Designing a nanobody against the ParE protein

A site that mixes exposed hydrophobic side chains with charges and open stretches of backbone poses a double problem. A binder has to cover the oily parts while giving new partners to any polar groups it takes away from water. Here the site belonged to the plasmid stabilization system protein ParE from Sphingobacteriaceae, and the binder was a nanobody.

The target sequence: MSLSIFYTPTAKETLTAVYSFIEGKFGRHSADKFLLKAERTIAVVGKQPFLFRASAIDTQIRIALVTKQCSLFYLVRDSSVHLLFFWDNRQEPI

The starting nanobody: QVQLVESGGGLVQAGGSLRLSCAASGFTFRIKFMNWFRRAPGKEREFVAAIETRGGITFYTDSVQGRFTISRDHAKNTVSLQMNSLRPEDTAVYYCAAVTNPLDPDSTYWGQGTRVTVSA

Folding the sequences together gives this model.
Amino acid sequence: MSLSIFYTPTAKETLTAVYSFIEGKFGRHSADKFLLKAERTIAVVGKQPFLFRASAIDTQIRIALVTKQCSLFYLVRDSSVHLLFFWDNRQEPI
Amino acid sequence: QVQLVESGGGLVQAGGSLRLSCAASGFTFRIKFMNWFRRAPGKEREFVAAIETRGGITFYTDSVQGRFTISRDHAKNTVSLQMNSLRPEDTAVYYCAAVTNPLDPDSTYWGQGTRVTVSA
């Protein structure tokens, strides 16, 4: 069973921010590879929403590893998955 | 030494408001998320709200969405929970929690809790 995938506005913004960070630091090829991995991870999340571990925040908020440095936080509901944000731990604190 | 101190709990009538605060000190690692949980009498502790400390991303359990607002004072390393339109079912001990690594469940630090009682 594959759940419907919904992007929150924050998920869209943070995906773009991580892409831009990687592009600026490592070039377009690396940023495109990141985007491909993100797309593949989202597809897996839709098919197997409980495959990835629960976060330390809450058991319904799950964390999928997109890369070693970037995670996707998402929320599982009865018939849908809501992408919350992408979190890259290489970026400086705001 | 790590410390989380909650304040602002009390007795309030249904429909009223309360503001909880939590001050964090003594952390040697950066806090990545500040959270509120609650435990009603005889029930398991449940998630209420969280705020991500870098970008300010917030999220809430369904039963409080639109009524509660979590916020953070970056300069003071404090988190607040504004609770509006309170209901008797919001009666609980509210705990502040700090997470230094969202991928590691052992990285969660807990406060002692502050009691909120909502009377009909």

All structures and binding outcomes described here were computed, and none was measured. Residues are numbered sequentially along each chain, not by an antibody convention, and both chains have an Ile57. At the start, the nanobody met the target through its three loops, CDR1, CDR2 and CDR3, and part of its framework. Each candidate was made by editing the best design so far and was compared with it.

1. The first candidate was Phe33Val + Arg54Met. In CDR1, Phe33 had rested against target Ile57, Phe73 and Phe85. In CDR2, Arg54 had touched target Pro93 and hydrogen-bonded to the backbone of Asp88 and Gln91. The predicted result was a large loss of binding, and the edits were dropped. No reliable complex emerged. Reduced hydrophobic cover, lost hydrogen bonds or both could have been responsible.

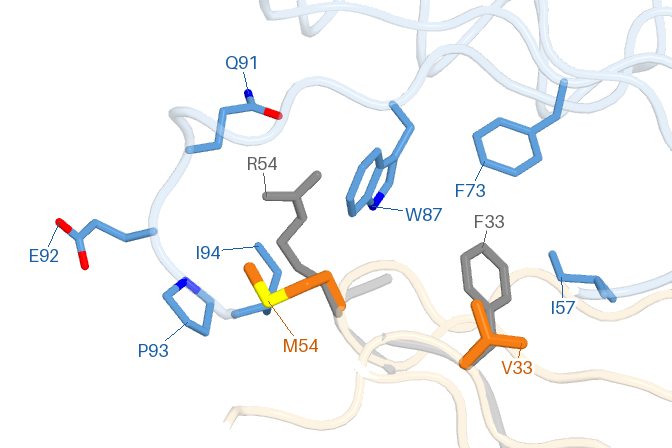
Phe33Val + Arg54Met is overlaid on the earlier pose near target Ile57, Phe73, Gln91 and Pro93, with old side chains gray, new ones orange and target residues blue. Throughout, dashed lines are the polar contacts of just the one model drawn; only those that persist from model to model count as bonds in the text.

2. Ile57Asn + Asn101Ile replaced a CDR2 residue that lay against target Phe85 and a CDR3 residue that grazed target Ala56. The computed effect on binding was strongly negative, so the starting design stayed. The candidate could not be placed with confidence. A polar amide may have been a poor neighbor for the aromatic ring, although neither edit was tested alone.

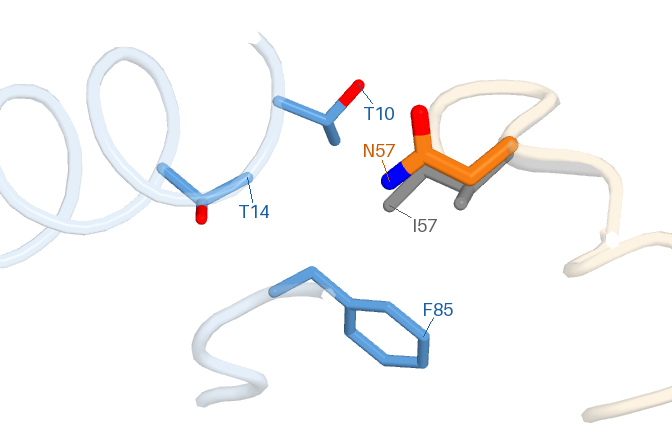
Ile57Asn is overlaid on the earlier pose beside target Thr10, Thr14 and Phe85.

3. Glu52Ser + Phe59Lys altered CDR2, where Glu52 had touched and hydrogen-bonded to target Trp87, and Phe59 had covered target Ile57, Ile61 and Phe85. The binder was predicted to bind about as readily as before, and the edits were not kept. Ser52 had no steady partner, and Lys59 only brushed target Ile61 and Leu75. New contacts may have compensated: binder Asn35 hydrogen-bonded to the backbone of target Ile57, and binder Leu103 reached target Phe73.

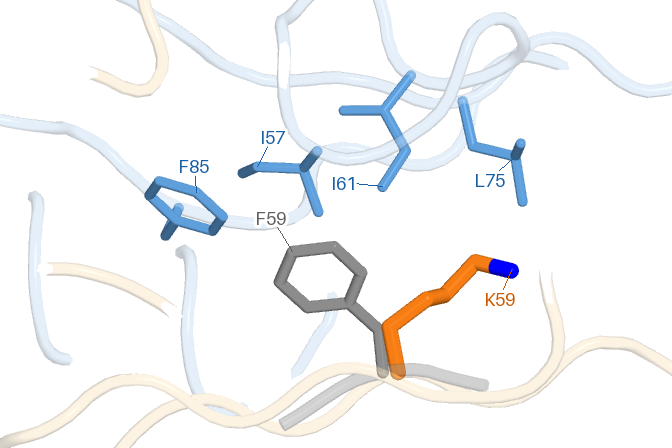
Phe59Lys is shown with target Ile57, Ile61, Leu75 and Phe85.

4. Asn101Asp + Leu103Trp changed CDR3. Asn101 had grazed target Ala56, while Leu103 had touched target Ile63 and used its backbone to hydrogen-bond to target Arg53. With these edits, predicted binding improved, and this became the best design so far. Asp101 still only grazed the target, but Trp103 kept leucine's contacts and also lay against target Arg53 and Leu65, suggesting that its broader surface helped. Elsewhere, binder Phe47 reached target Ile61, and binder Thr108 hydrogen-bonded to the backbone of target Ala56.

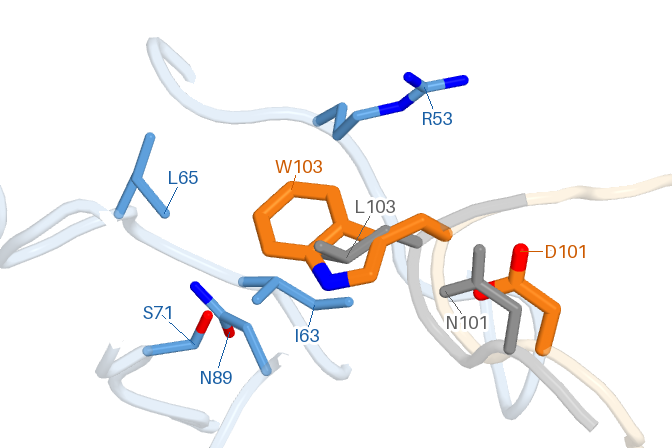
Asn101Asp + Leu103Trp is shown with target Arg53, Ile63 and Leu65.

5. Arg30Ser + Ile57Gln replaced a CDR1 arginine that by now had no steady contact and the CDR2 isoleucine beside target Thr10 and Phe85. The binder ended up binding far worse in the prediction and was set aside. Its placement was uncertain, but the result again suggested that binder position 57 needed a nonpolar side chain.

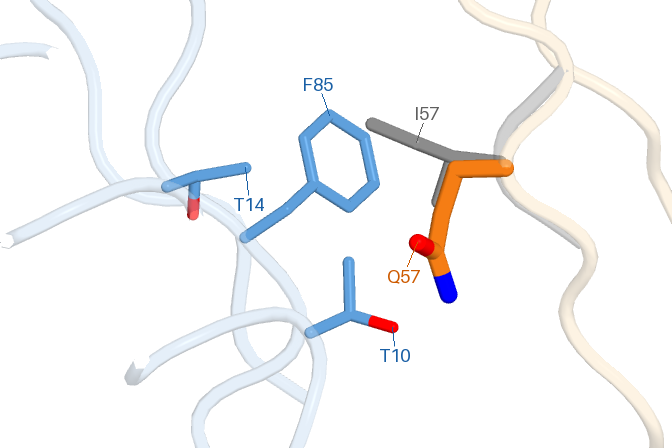
Ile57Gln is overlaid on the earlier pose near target Thr10, Thr14 and Phe85.

6. Ile57Ser + Thr108Met changed that same isoleucine and the CDR3 threonine bonded to the backbone of target Ala56. The model indicated a greatly weakened interface, and neither edit was kept. There was no dependable structure to inspect. Serine would offer target Phe85 little nonpolar surface, and methionine lacks threonine's hydroxyl, so either could have contributed.

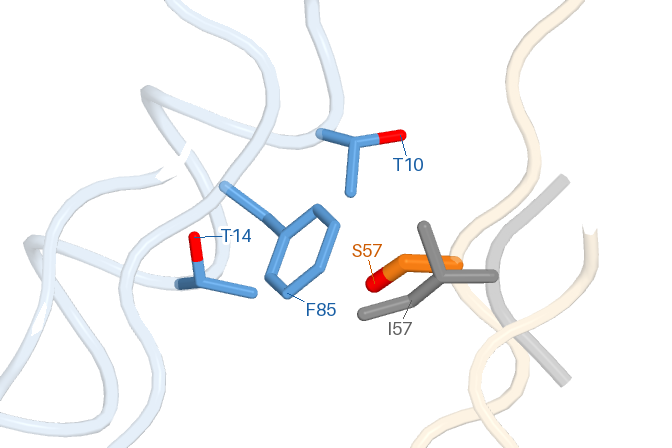
Ile57Ser is shown with target Thr10, Thr14 and Phe85.

7. Next came Arg30Ser + Trp103Glu + Thr108Val. Arg30 had no steady partner, Trp103 had covered target Arg53, Ile63 and Leu65, and Thr108 had bonded to target Ala56. Predicted binding showed a loss relative to the best design so far, which stayed. Glu103 touched target Ile63 and hydrogen-bonded to Ser71 but left Arg53 and Leu65. Val108 rested on target Ala56, and binder Lys32 lost its packing against target Trp87. The new contacts apparently did not repay those given up.

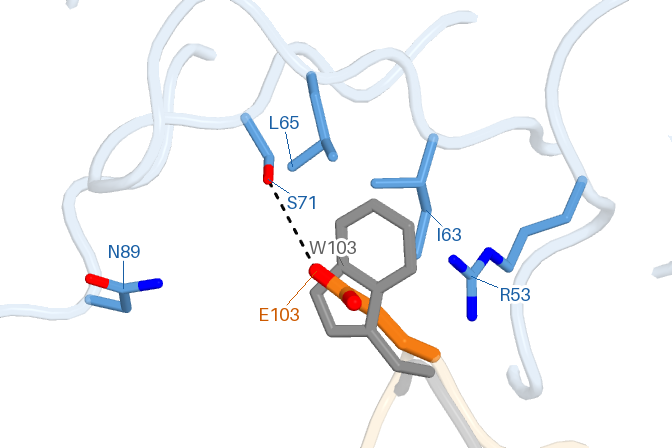
Trp103Glu is shown with target Arg53, Ile63, Leu65 and Ser71.

8. Trp103Ser + Asp104Ser replaced the same tryptophan and its CDR3 neighbor, which had only skimmed target Ala56. The predicted effect on binding was negative, and the candidate was dropped. No trustworthy arrangement was found. Serine was perhaps too small to cover target Ile63 and Leu65, and it had no charge to offer instead.

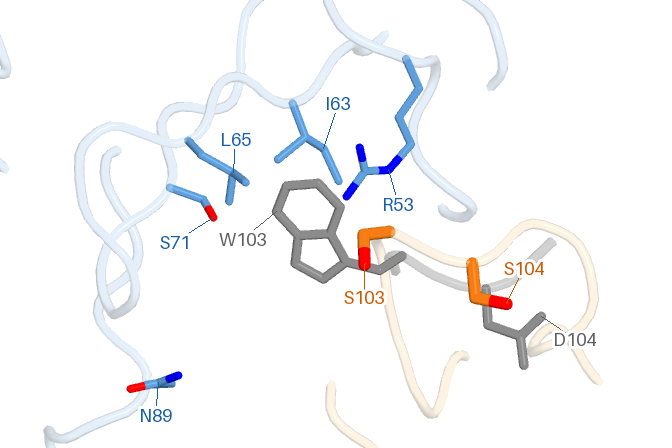
Trp103Ser + Asp104Ser is shown with target Arg53, Ile63 and Leu65.

9. Trp103Tyr + Thr108Ile again changed the ring over target Arg53, Ile63 and Leu65 and the threonine bonded to Ala56. The binder was expected to bind much as before, so nothing was carried forward. Tyr103 kept the backbone bond to target Arg53, touched Ile63 and Trp87, and hydrogen-bonded to Ser71 and Asn89. Among other shifts, binder Ile108 and Val99 met target Ile57 as binder Phe59 left it. One set of contacts seemed to have replaced another of similar worth.

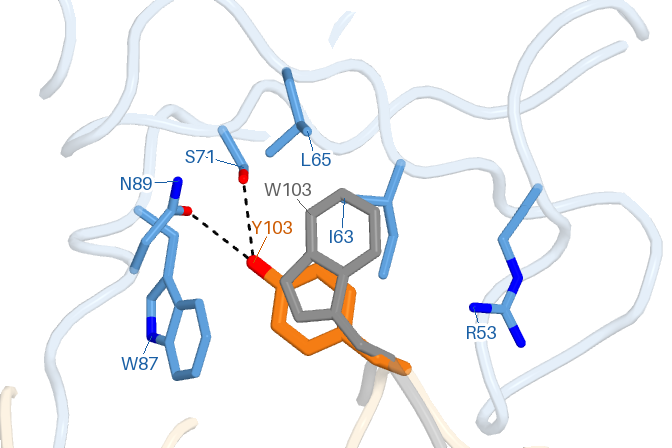
Trp103Tyr is shown with target Arg53, Ile63, Ser71, Trp87 and Asn89.

10. Arg30Lys + Phe59Tyr + Ser107Ile involved all three loops. Arg30 had no steady contact, Phe59 had sat among target Ile57, Ile61, Leu84 and Phe85, and Ser107 had brushed target Ala56. With these edits, computed binding weakened sharply, and they were discarded. The complex could not be modelled confidently. Burying tyrosine's hydroxyl may have been costly, but lysine had been tolerated there in candidate 3, so the cause remained unclear.

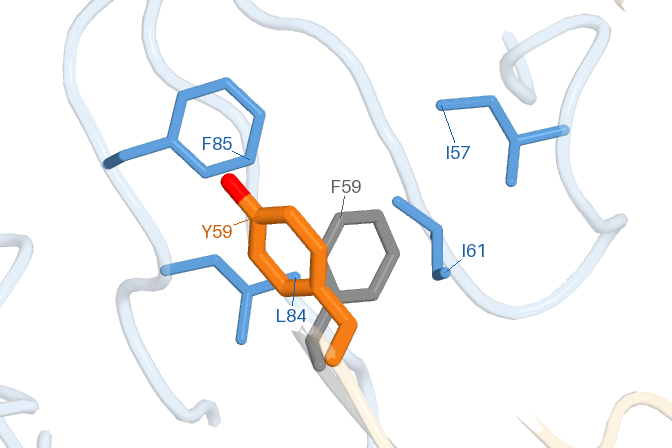
Phe59Tyr is overlaid on the earlier pose among target Ile57, Ile61, Leu84 and Phe85.

11. Gly55Arg + Thr58His + Asp106Asn changed two CDR2 residues and one in CDR3, none in steady contact with the target. The binder ended up with better predicted binding and became the best design so far. Arg55 lay along target Gln91 and Ile94 and hydrogen-bonded to the backbone of Glu92. Binder Arg54 gained bonds to the target backbone at Asp88, Asn89 and Ile94, while binder Phe59 left target Ile57. His58 only grazed target Thr10 and Asn106 stayed clear, making the arginine pair the likeliest explanation.

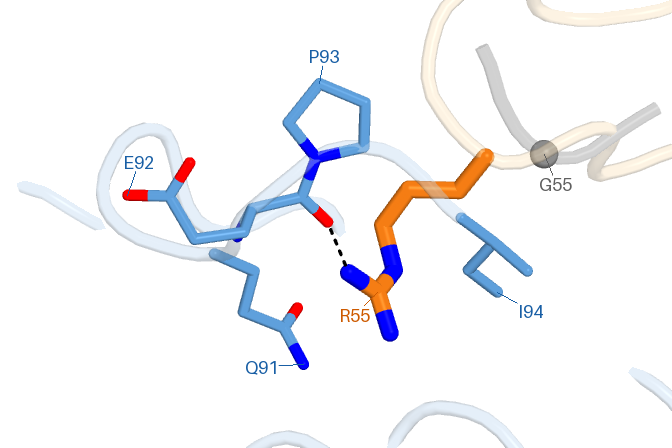
Gly55Arg is shown with target Gln91, Glu92, Pro93 and Ile94.

12. Phe59Asn + Trp103Ser replaced two rings, the first now against target Leu84 and Phe85, the second against target Ile63 and Leu65. According to the model, the interface weakened greatly, and the edits were dropped. No reliable placement emerged. Small neutral polar side chains probably left both hydrophobic patches poorly covered.

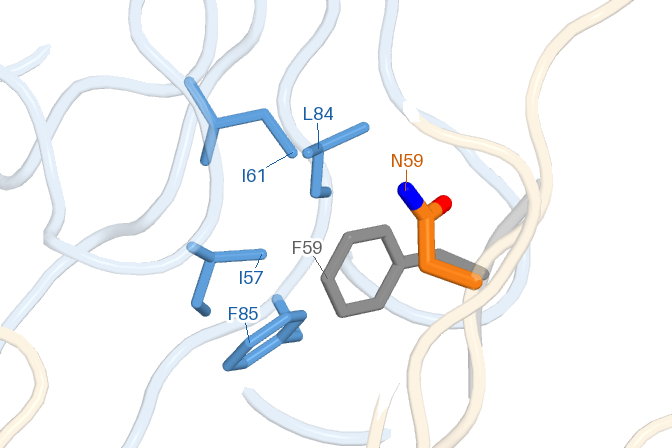
Phe59Asn is shown with target Ile57, Ile61, Leu84 and Phe85.

13. Lys32Phe + Arg54His changed a CDR1 lysine that skimmed target Trp87 and the CDR2 arginine bonded to the target backbone at Asp88, Asn89, Gln91 and Ile94. The computed result was a loss of binding, and the best design so far stayed. Phe32 met target Trp87, but His54 touched only target Pro93, and binder Glu52, Pro102 and Trp103 also lost contacts. Histidine was probably too short to replace arginine, even though binder Arg55 took over the bonds to target Asp88 and Gln91.

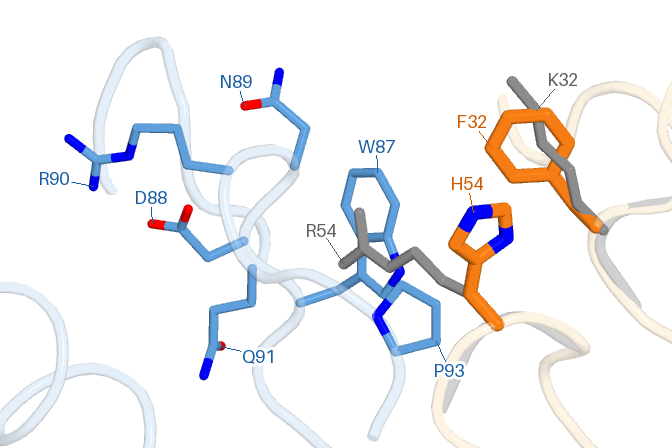
Lys32Phe + Arg54His is shown with target Trp87, Asp88, Asn89, Gln91 and Pro93.

14. Arg55Tyr + Pro102Phe replaced the CDR2 arginine at target Gln91, Glu92 and Ile94, and a CDR3 proline that touched target Phe73 and Trp87 and shared a backbone bond with Ala56. The modelled effect on binding was negative, so neither was kept. Tyr55 made broad contact, including bonds to the backbone of target Asp88 and Gln91, and Phe102 kept proline's partners. These contacts did not explain the loss. The rings may have displaced neighbors, since binder Arg54, Val99 and Trp103 all gave up some contact.

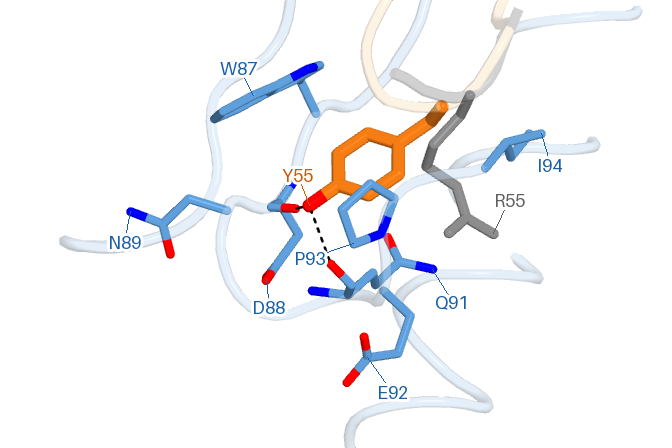
Arg55Tyr is shown with target Trp87, Asp88, Gln91, Glu92 and Pro93.

15. Trp103Asp + Thr108Val changed the CDR3 ring against target Ile63 and Leu65 and the threonine bonded to Ala56. The binder was now predicted to bind more readily and became the best design so far. Asp103 formed a salt bridge with target Arg53, and Val108 rested on target Ala56. Binder Arg54, Asp62 and Gln65 gained contacts, while Glu52, Val99 and Pro102 lost some. Charge pairing plausibly outweighed the lost packing. Glutamate had not formed this bridge in candidate 7, which also carried Val108, perhaps because of its length or the other differences between those designs.

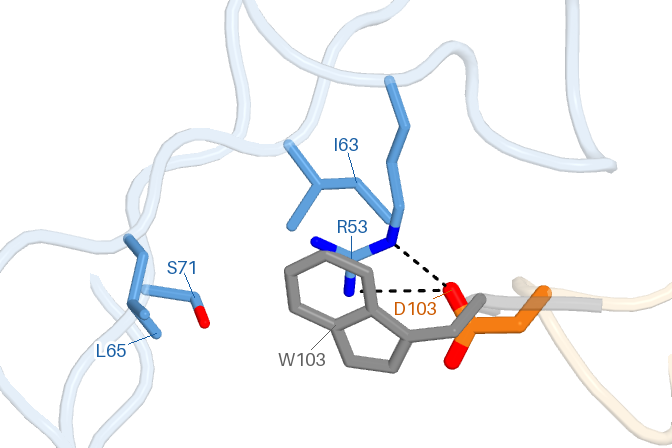
Trp103Asp is shown with target Arg53, Ile63, Leu65 and Ser71.

16. His58Leu + Pro102Val changed residues that by now bonded through their backbones alone, His58 in CDR2 to target Thr10 and Pro102 in CDR3 to target Ala56. With these edits, predicted binding improved, and both were kept. The backbone bonds survived, and Val102 also nestled among target Ser55, Ile57, Ile63 and Phe73. Its compact branched shape probably fitted better than proline or phenylalanine, although Leu58 may have contributed.

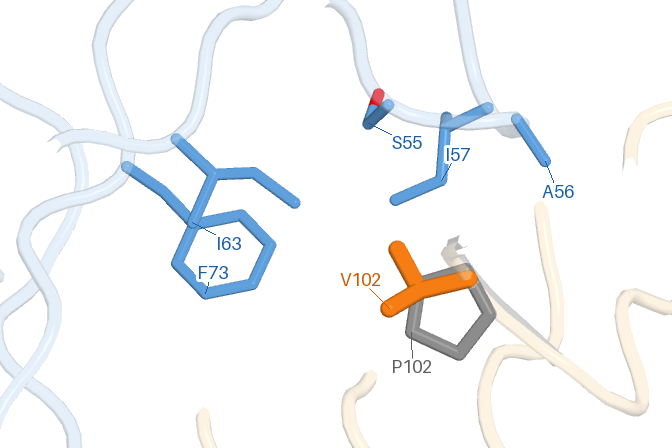
Pro102Val is shown with target Ser55, Ala56, Ile57, Ile63 and Phe73.

Candidate 16 was the best overall, with a confidently modelled interface and far better predicted binding than the start. Relative to the starting nanobody, it carried Gly55Arg + Thr58Leu + Asn101Asp + Pro102Val + Leu103Asp + Asp106Asn + Thr108Val.

The final sequence: QVQLVESGGGLVQAGGSLRLSCAASGFTFRIKFMNWFRRAPGKEREFVAAIETRRGILFYTDSVQGRFTISRDHAKNTVSLQMNSLRPEDTAVYYCAAVTDVDDPNSVYWGQGTRVTVSA

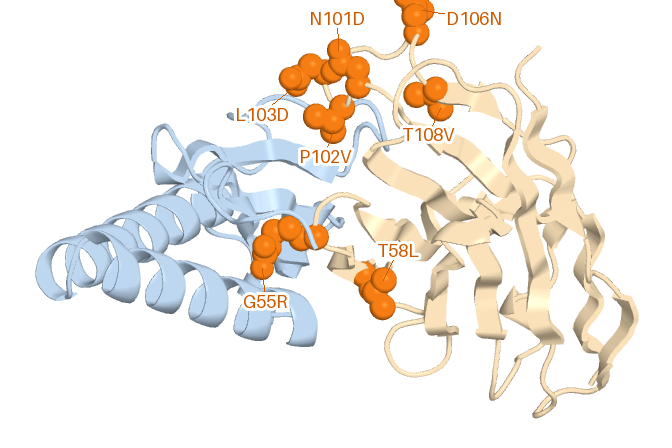
The final complex is shown with the target pale blue, the binder pale orange and side chains that differ from the start as orange spheres.

For this target, the predictions favored a hydrophobic center. Binder Phe33, Phe37, Phe47, Val99 and Val102 gathered around target Ile57, binder Ile57 and Phe59 covered target Phe85, and binder Val108 rested on target Ala56. Around that center, they favored well-placed polar groups: arginines at binder positions 54 and 55 to bond with the backbone of the target's C-terminal loop, and aspartates at binder positions 103 and 62 to pair with target Arg53 and Arg77. Tryptophan or tyrosine also served at position 103 in earlier designs.

The predictions went against candidates with polar residues at binder position 57, serine or glutamate at 103, valine at 33, phenylalanine at 102, or replacements for the arginines at 54 and 55. Phenylalanine was the safest choice at 59, though lysine was tolerated once. Because every candidate combined edits, each of these preferences remains an inference about a single position.